# Designing an antibody against a peptidase inhibitor

The target is a family I36 peptidase inhibitor from Pilimelia terevasa, possibly just one domain of it. The binder is an antibody Fv, numbered sequentially along each chain. All structures and binding changes here are computed predictions, not observations.

Target: MSVRRPLSTLVAVTTAATGLAFAIAAPATANAPSSHSPATAKAAGSIHVYPLTGFNGPGAWLQGNVNQCTYVGDDWNDKVRSARLEREGQVELWENYNCTGYSITVDRTGYNSIGTWVSAFRPR

Starting antibody: VH: QVQLVQSGPEVKKPGTSMKISCKASGFTFSDYYIQWVRQARGQRLEWIGWINADSGNTNYAQKFQERVTITRDMSTSTAYMELSSLRSEDTAVYYCAANPKNTPGFLYWGQGTLVTVSS VL: DIQMTQSPSSLSASVGDRVTITCRASQSISSLLNWYQQKPGRAPKLLIYAVSSLQSGVPSRFSGSGSGTDFTLTISSLQPEDFATYYCQQVRQDPRTFGQGTKLEIK

Predicted complex (target, then binder):
């Protein structure tokens, strides 16, 4: 059992912006020829996730639709360690693929320390 | 029609490398992960690794980390898995499989490629 | 690595029987468990993903349940085409591990 809900992991911290698989892969590989416009920090349904606590490491923007439960993808399953928004709004992070079980709600303050249990998100 | 078509069977000597192709059709390749799984005769399925077809990011089981390379070619919608330093224990049927970015189940499977490693 | 243990390893049953196969994870995998059917010489076929989501085109006699560490695949009325080996798979963390399989044979 590696998934727990320690109260100490719910410390909230501030936010930043958007980009899906682009931010994880393309900037880290340099010269990624992106003709796509990444989702902006203000895009509804976006959340900035990071692989290390404290909003550190090569983060990514996950983009979903408001009120729709969305899997974080194989890249980010069990790998989100901090997350925040760069906009007003809320995004739920859920333990289970179908947005059930344990959850936290992330806003601009963000969470600077999240356990390795996140599998889905739902923008509100 | 969705298909994953793999390259044909191979017979290899120990210490050599093999490379299997997995050509996808009937879906938008960049919206999927390509998974690699093997099955030795009479054994359970064993996961090797995945590639994000869009970004090219990979992750491998630690057991294979030093010997496996998974790549893809976006222009041909084809993934590749290369396994080096082959041993007799690597004799197995190798499968590619695909799952959408939003779904964790391995939905589409290739037909399998038998790789035999023998002296 | 998360180890997946299926029970039973083999099972004999008759057409029309209700069959239950269980899968246990060595640690919690929440709801990130898939079920596959495999016939000899064929690639696996996805039946159920995320514990209980029935894949399109899979007959409704297949169902899944469970949470945490204990999961069940049920076939409500066994048909001749259901004789196969069944595997569970956790996708909570890499490496994505499979159970050892349950071989379902005609009685």
């Amino acid at each position: 059992m590696s998934v727990r809900r320690p109260l100490s992991t719910l410390v909230a911290v501030t936010t930043a912006a958007t980009g899906l698989a682009f931010a994880i892969a393309a900037p880290a590989t340099a010269n990624a020829p992106s003709s796509h416009s990444p989702a902006t920090a203000k895009a509804a349904g976006s959340i900035h996730v990071y692989p290390l606590t404290g909003f550190n490491g090569p983060g990514a923007w996950l983009q979903g639709n408001v009120n729709q439960c969305t899997y974080v993808g194989d890249d980010w399953n069990d790998k989100v360690r901090s997350a925040r928004l760069e906009r007003e709004g809320q995004v739920e992070l859920w333990e289970n693929y179908n947005c059930t079980g344990y959850s936290i709600t992330v806003d601009r303050t963000g969470y600077n320390s999240i356990g390795t249990w996140v599998s889905a998100f739902r923008p509100r | 029609q969705v298909q994953l078509v793999q390259s044909g069977p191979e017979v290899k000597k120990p210490g050599t490398s093999m490379k299997i192709s997995c050509k996808a059709s009937g879906f938008t390749f960049s919206d999927y992960y390509i998974q690699w799984v093997r099955q030795a005769r009479g054994q359970r399925l064993e996961w090797i690794g995945w590639i994000n077809a869009d970004s090219g990011n990979t992750n491998y089981a630690q057991k294979f980390q030093e010997r496996v390379t998974i790549t893809r070619d976006m222009s041909t919608s084809t993934a590749y898995m290369e396994l080096s330093s082959l041993r007799s224990e690597d004799t197995a049927v190798y499968y590619c499989a695909a799952n959408p970015k939003n779904t964790p189940g391995f939905l589409y499977w290739g037909q399998g490629t038998l790789v035999t490693v023998s002296s | 690595d998360i180890q997946m243990t299926q029970s039973p390893s083999s099972l004999s049953a008759s057409v029309g029987d209700r069959v239950t196969i269980t899968c246990r994870a060595s640690q919690s995998i929440s709801s990130l468990l898939n079920w596959y059917q495999q016939k000899p010489g064929r690639a696996p076929k996805l039946l159920i993903y995320a514990v209980s989501s029935l894949q399109s085109g899979v007959p409704s006699r297949f169902s899944g349940s469970g949470s945490g560490t204990d999961f069940t695949l049920t076939i409500s009325s066994l048909q001749p085409e259901d004789f196969a080996t069944y595997y569970c798979q956790q996708v909570r963390q890499d490496p994505r591990t499979f159970g050892q399989g349950t071989k379902l044979e005609i009685k």

The site consists mostly of loops. The heavy chain meets the target's acidic Asp74 and Asp75, the light chain reaches Asn77, Asp78, Glu95 and Asn96, and both touch Tyr97. Each round is compared with the reference, the best design so far.

## Round 1

Which binds more strongly, the reference or heavy-chain D54T + light-chain S28L?

Result: Neither; predicted binding is equivalent, so the reference stays. These CDR-H2 and CDR-L1 positions make no steady contact before or after. Hydrogen bonds elsewhere to the target's Asp75, Glu95 and Asn96 disappear at no evident cost.

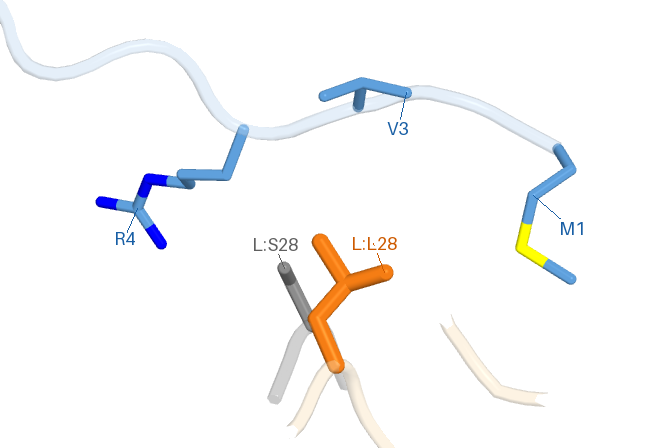
Light-chain S28L is shown with Met1, Val3 and Arg4, with the old side chain gray, the new orange and target residues blue. Each close-up shows one of several predicted models, with close polar atoms joined by dashes; the discussion ignores those that don't recur across predictions.

## Round 2

How does heavy-chain N99R + P104V affect recognition of the target?

Result: Predicted recognition suffers badly, and no reliable pose emerges. In the reference's CDR-H3, Asn99 hydrogen-bonds to the target's Asp74, and Pro104 rests against its Tyr71 and Tyr97. Arginine may be too long despite its complementary charge, or valine may reshape the loop.

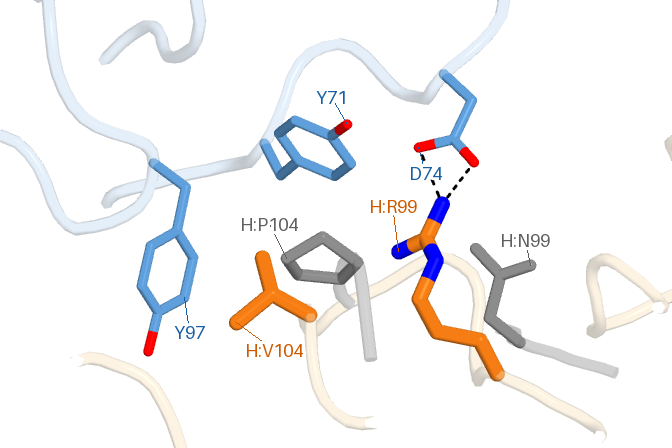
Heavy-chain N99R + P104V is shown with target Tyr71, Asp74 and Tyr97.

## Round 3

Does light-chain S30Y + R92Y undermine what the reference does well?

Result: Yes, predicted binding weakens, and the pose is uncertain. Ser30 originally hydrogen-bonds to the target's Glu95, while Arg92 in CDR-L3 forms a salt bridge with its Asp78. Neutral tyrosine cannot replace that charge pairing, though either mutation could be responsible.

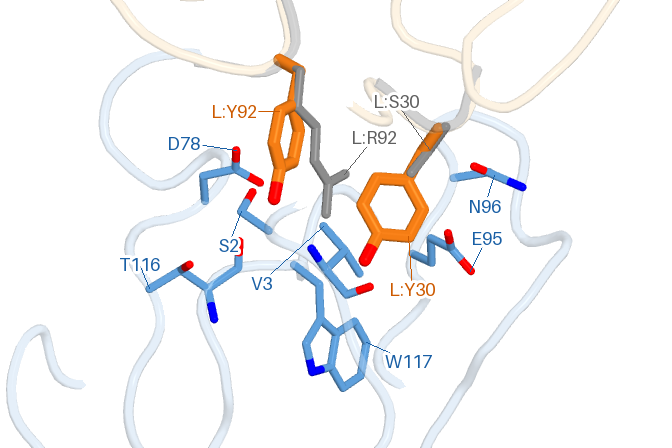
Light-chain S30Y + R92Y is overlaid on the earlier pose near target Asp78, Glu95 and Trp117.

## Round 4

How does heavy-chain D31M + light-chain S30N rank against the reference?

Result: The variant is predicted to bind more strongly and becomes the reference. Where Ser30 bonded to the target's Glu95, Asn30 hydrogen-bonds to the Glu95 and Tyr97 backbones and to Ser119. The pose shifts, shedding bonds elsewhere to Asp75 and Asn96. Heavy-chain position 31 makes no steady contact either way, so asparagine's longer polar reach is a plausible but unisolated cause.

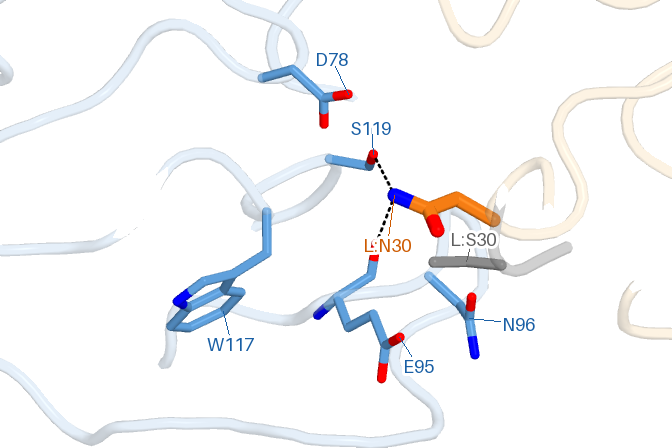
Light-chain S30N is shown with target Glu95, Trp117 and Ser119.

## Round 5

What does heavy-chain Y33S do to recognition?

Result: Predicted recognition falls sharply, with no dependable pose. Tyr33 in CDR-H1 lies against the target's Asp74 and Asp75, hydrogen-bonding to their backbones and the Asp75 side chain. Serine keeps a hydroxyl but probably lacks the necessary reach and packing surface.

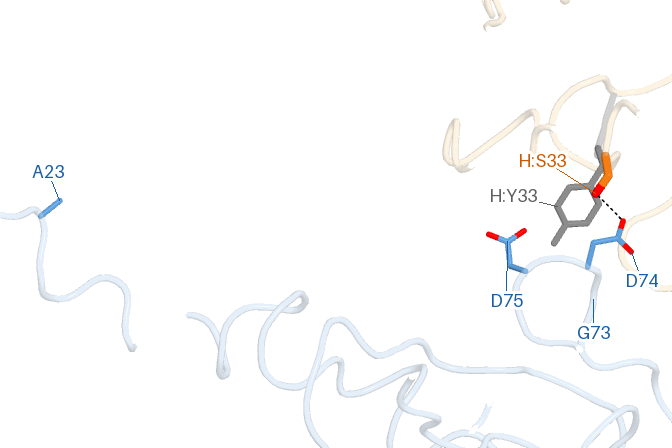
Heavy-chain Y33S is shown with target Gly73, Asp74 and Asp75.

## Round 6

Does light-chain Y49R compromise the reference's hold?

Result: Yes, the modelled hold weakens. Both residues at this framework position only graze the target's Tyr97, but the pose shifts. Heavy-chain Asn57 regains its bond to Asp75, while heavy-chain Asn99 loses Asp74 and light-chain Asn30 loses bonds to Glu95 and Ser119. The cost therefore seems indirect.

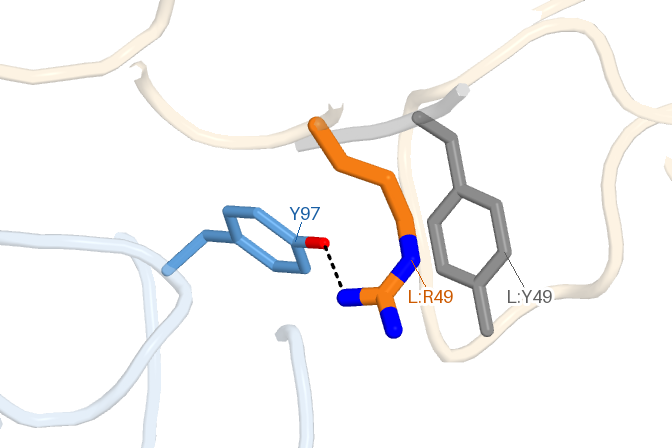
Light-chain Y49R is shown with target Tyr97.

## Round 7

Which binds more tightly, light-chain S31H or the reference?

Result: The variant has stronger predicted binding and is carried forward. Ser31 in CDR-L1 only brushes the target's Asn96 and Tyr97; His31 settles against its Asn98 in a shifted pose. The larger polar ring likely fills space that serine cannot.

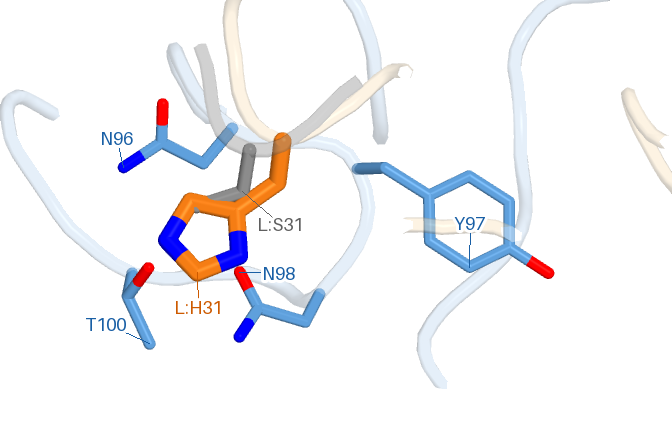
Light-chain S31H is shown with target Asn96, Tyr97 and Asn98.

## Round 8

What is the effect of heavy-chain N99A + light-chain N30R on recognition?

Result: Computed recognition is far poorer, and the pose is unresolved. Alanine cannot make Asn99's hydrogen bond to the target's Asp74. Arginine may be too long for Asn30's network with Glu95, Tyr97, Trp117 and Ser119. Their effects cannot be separated.

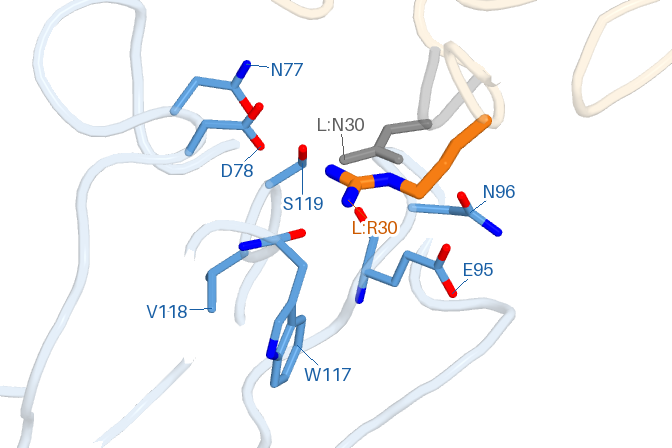
Light-chain N30R is overlaid on the earlier pose near target Glu95, Trp117 and Ser119.

## Round 9

Does heavy-chain Y33M + light-chain L32F erode the reference's strengths?

Result: Yes, predicted binding drops steeply, without a trustworthy pose. Methionine lacks the hydroxyl that Tyr33 offers the target's Asp74 and Asp75. Leu32 in CDR-L1 nestles against its Tyr71 and Tyr97, which phenylalanine might crowd.

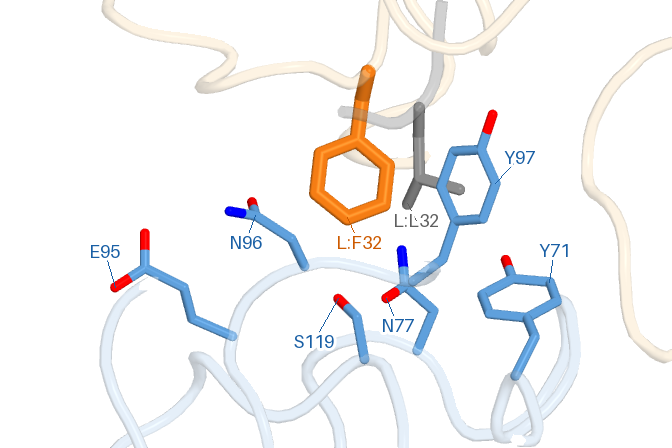
Light-chain L32F is shown with target Tyr71 and Tyr97.

## Round 10

How does heavy-chain D54G + N99A compare with the reference?

Result: The reference is expected to bind far more strongly, and the variant finds no convincing pose. Asp54 has no steady contact to lose, so suspicion falls on Asn99's bond to the target's Asp74, although glycine could also loosen CDR-H2.

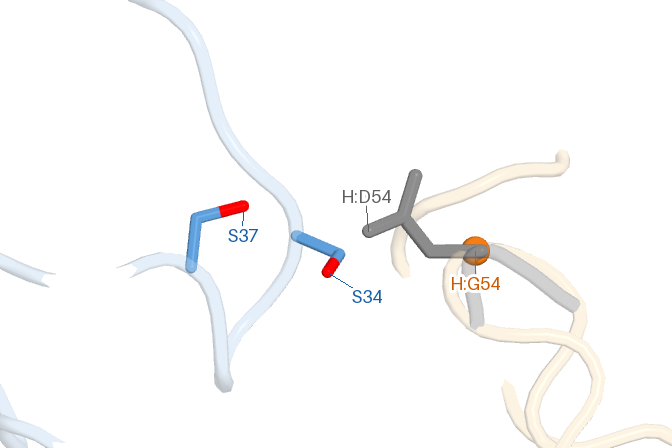
Heavy-chain D54G is overlaid on the earlier pose near target Ser34 and Ser37.

## Round 11

How does recognition respond to heavy-chain K101I + light-chain A50G?

Result: Predicted recognition improves, and both mutations join the reference. Lys101 in CDR-H3 skims the target's Tyr71 and Gly73, whereas Ile101 packs against its His36. In the shifted pose, Gly50 in CDR-L2 largely gives up alanine's contact with Tyr97, and light-chain Tyr49 takes it up. Either the new nonpolar contact or the extra room could help.

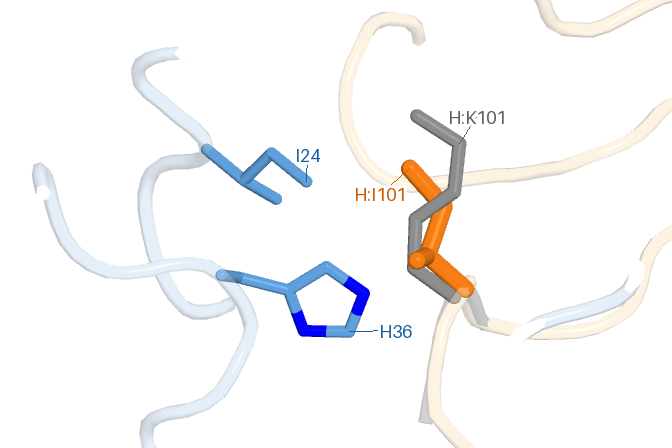
Heavy-chain K101I is shown with target Ile24 and His36, the old binder overlaid on the new pose.

## Round 12

Does heavy-chain N52Y + light-chain Y49V undercut the reference?

Result: Yes, modelled binding is much weaker, with no reliable pose. Asn52 in CDR-H2 hydrogen-bonds to the target's Asp75, and Tyr49 lies against its Tyr97. Tyrosine may be too bulky for the first role, or valine too short for the second.

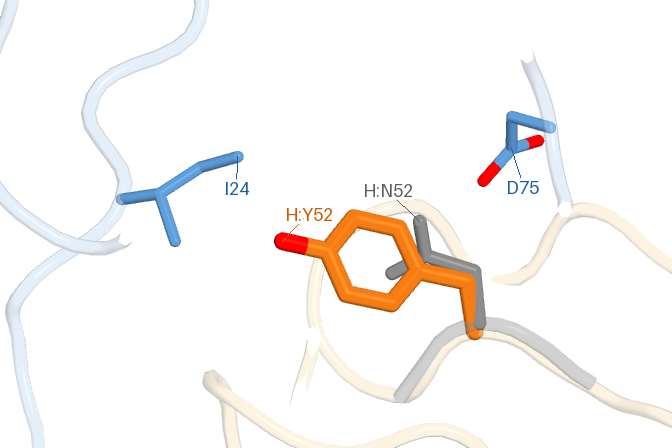
Heavy-chain N52Y is overlaid on the earlier pose near target Ile24 and Asp75.

## Round 13

Which ranks higher, the reference or heavy-chain Y33D + light-chain R92Y?

Result: The reference leads widely in predicted binding, and the variant's pose is uncertain. Aspartate replaces Tyr33's ring with a negative charge that probably repels the target's Asp74 and Asp75. Arg92's salt bridge to Asp78 is also forfeited.

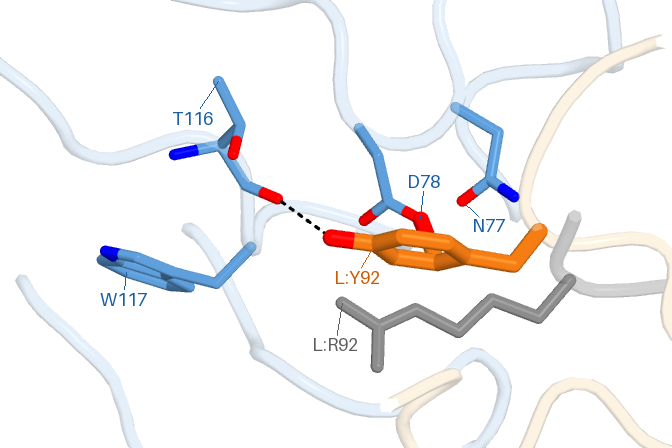
Light-chain R92Y is shown with target Asn77, Asp78 and Trp117.

## Round 14

What happens to recognition with heavy-chain Y32L + light-chain R92Y?

Result: Predicted recognition suffers. Heavy-chain position 32 makes no steady contact either way. Tyr92 keeps arginine's backbone bond to the target's Asn77 and its packing on Asp78, but loses the salt bridge, suggesting that charge matters. As the pose shifts, heavy-chain Asn102 gains a bond to Tyr71's backbone and light-chain Asn30 loses Ser119.

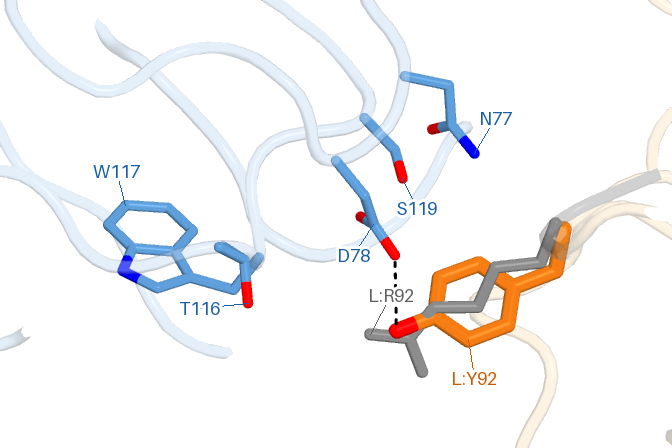
Light-chain R92Y is shown with target Asn77, Asp78 and Ser119.

## Round 15

Does heavy-chain P100S + light-chain G50M undermine the reference?

Result: Yes, computed binding falls heavily, and no clear pose remains. Pro100 makes no steady contact but may brace CDR-H3. Gly50 sits just beside the target's Tyr97, where methionine may not fit. Contacts alone do not settle the cause.

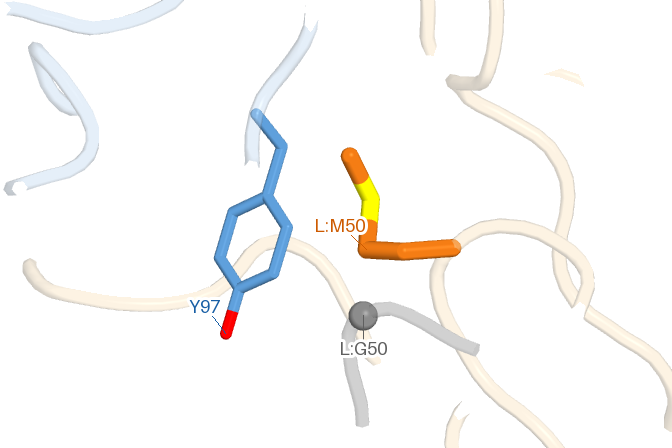
Light-chain G50M is shown with target Tyr97.

## Round 16

Where does heavy-chain N102L + light-chain L32N stand against the reference?

Result: Its predicted binding is far weaker. Position 102 in CDR-H3 stays peripheral, but polar Asn32 loses leucine's packing against the target's Tyr71 and Tyr97. The pose shifts, and light-chain Asn30 loses bonds to the Glu95, Tyr97 and Trp117 backbones. New contacts from light-chain His31 to Asn96 and heavy-chain Tyr33 to Gly73 apparently cannot compensate.

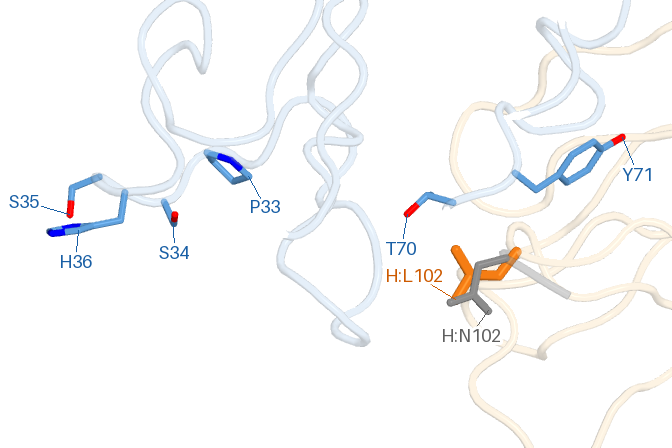
Heavy-chain N102L is shown with target His36, Thr70 and Tyr71.

## Round 17

How does heavy-chain Y32D + light-chain N30V change recognition?

Result: Modelled recognition deteriorates greatly, leaving no dependable pose. Valine's side chain cannot reproduce Asn30's hydrogen bonding around the target's Glu95, Trp117 and Ser119. Tyr32 makes no steady contact, but aspartate there could disturb CDR-H1.

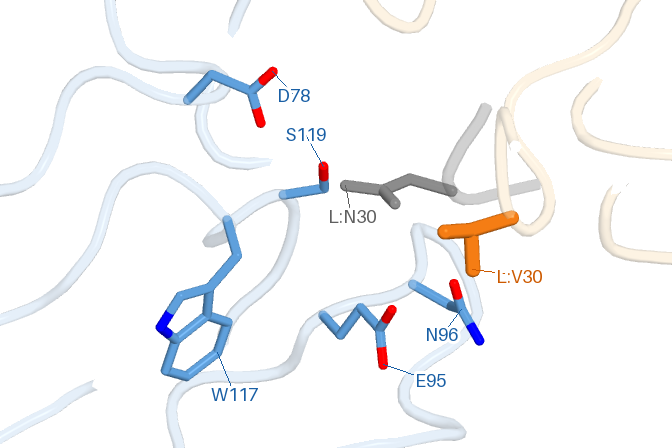
Light-chain N30V is overlaid on the earlier pose near target Glu95, Trp117 and Ser119.

## The best design

The round 11 design is best overall, carrying heavy-chain D31M + K101I and light-chain S30N + S31H + A50G. It is predicted to bind far better than the start, with a confidently modelled interface.

Final antibody: VH: QVQLVQSGPEVKKPGTSMKISCKASGFTFSMYYIQWVRQARGQRLEWIGWINADSGNTNYAQKFQERVTITRDMSTSTAYMELSSLRSEDTAVYYCAANPINTPGFLYWGQGTLVTVSS VL: DIQMTQSPSSLSASVGDRVTITCRASQSINHLLNWYQQKPGRAPKLLIYGVSSLQSGVPSRFSGSGSGTDFTLTISSLQPEDFATYYCQQVRQDPRTFGQGTKLEIK

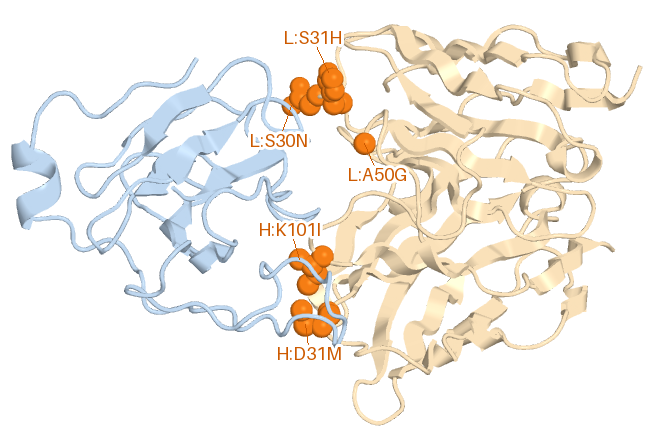
The final complex shows the target in pale blue, the binder in pale orange and changed side chains as orange spheres.

## What does this target want?

The predictions favor hydrogen-bond donors and well-placed positive charges against the target's aspartates. Heavy-chain Tyr33, Gln35, Asn52, Asn57 and Asn99 bond to Asp74 or Asp75, with Trp50 packed alongside. Light-chain Arg96 pairs with Asp74, and Arg92 with Asp78.

They also favor a compact amide at light-chain 30, facing the target's backbone and Ser119, and histidine at light-chain 31, against Asn96 and Asn98. Nonpolar surfaces suit the target's rings: light-chain Leu32 and Tyr49 and heavy-chain Pro104 meet Tyr97, while heavy-chain Met31 and Ile101 meet His36.

The predictions most directly discourage shrinking heavy-chain Tyr33 to serine or putting arginine at light-chain 49. Paired mutations also caution against replacing heavy-chain Asn99 or light-chain Asn30, Leu32 or Arg92, and against bulk at light-chain 50.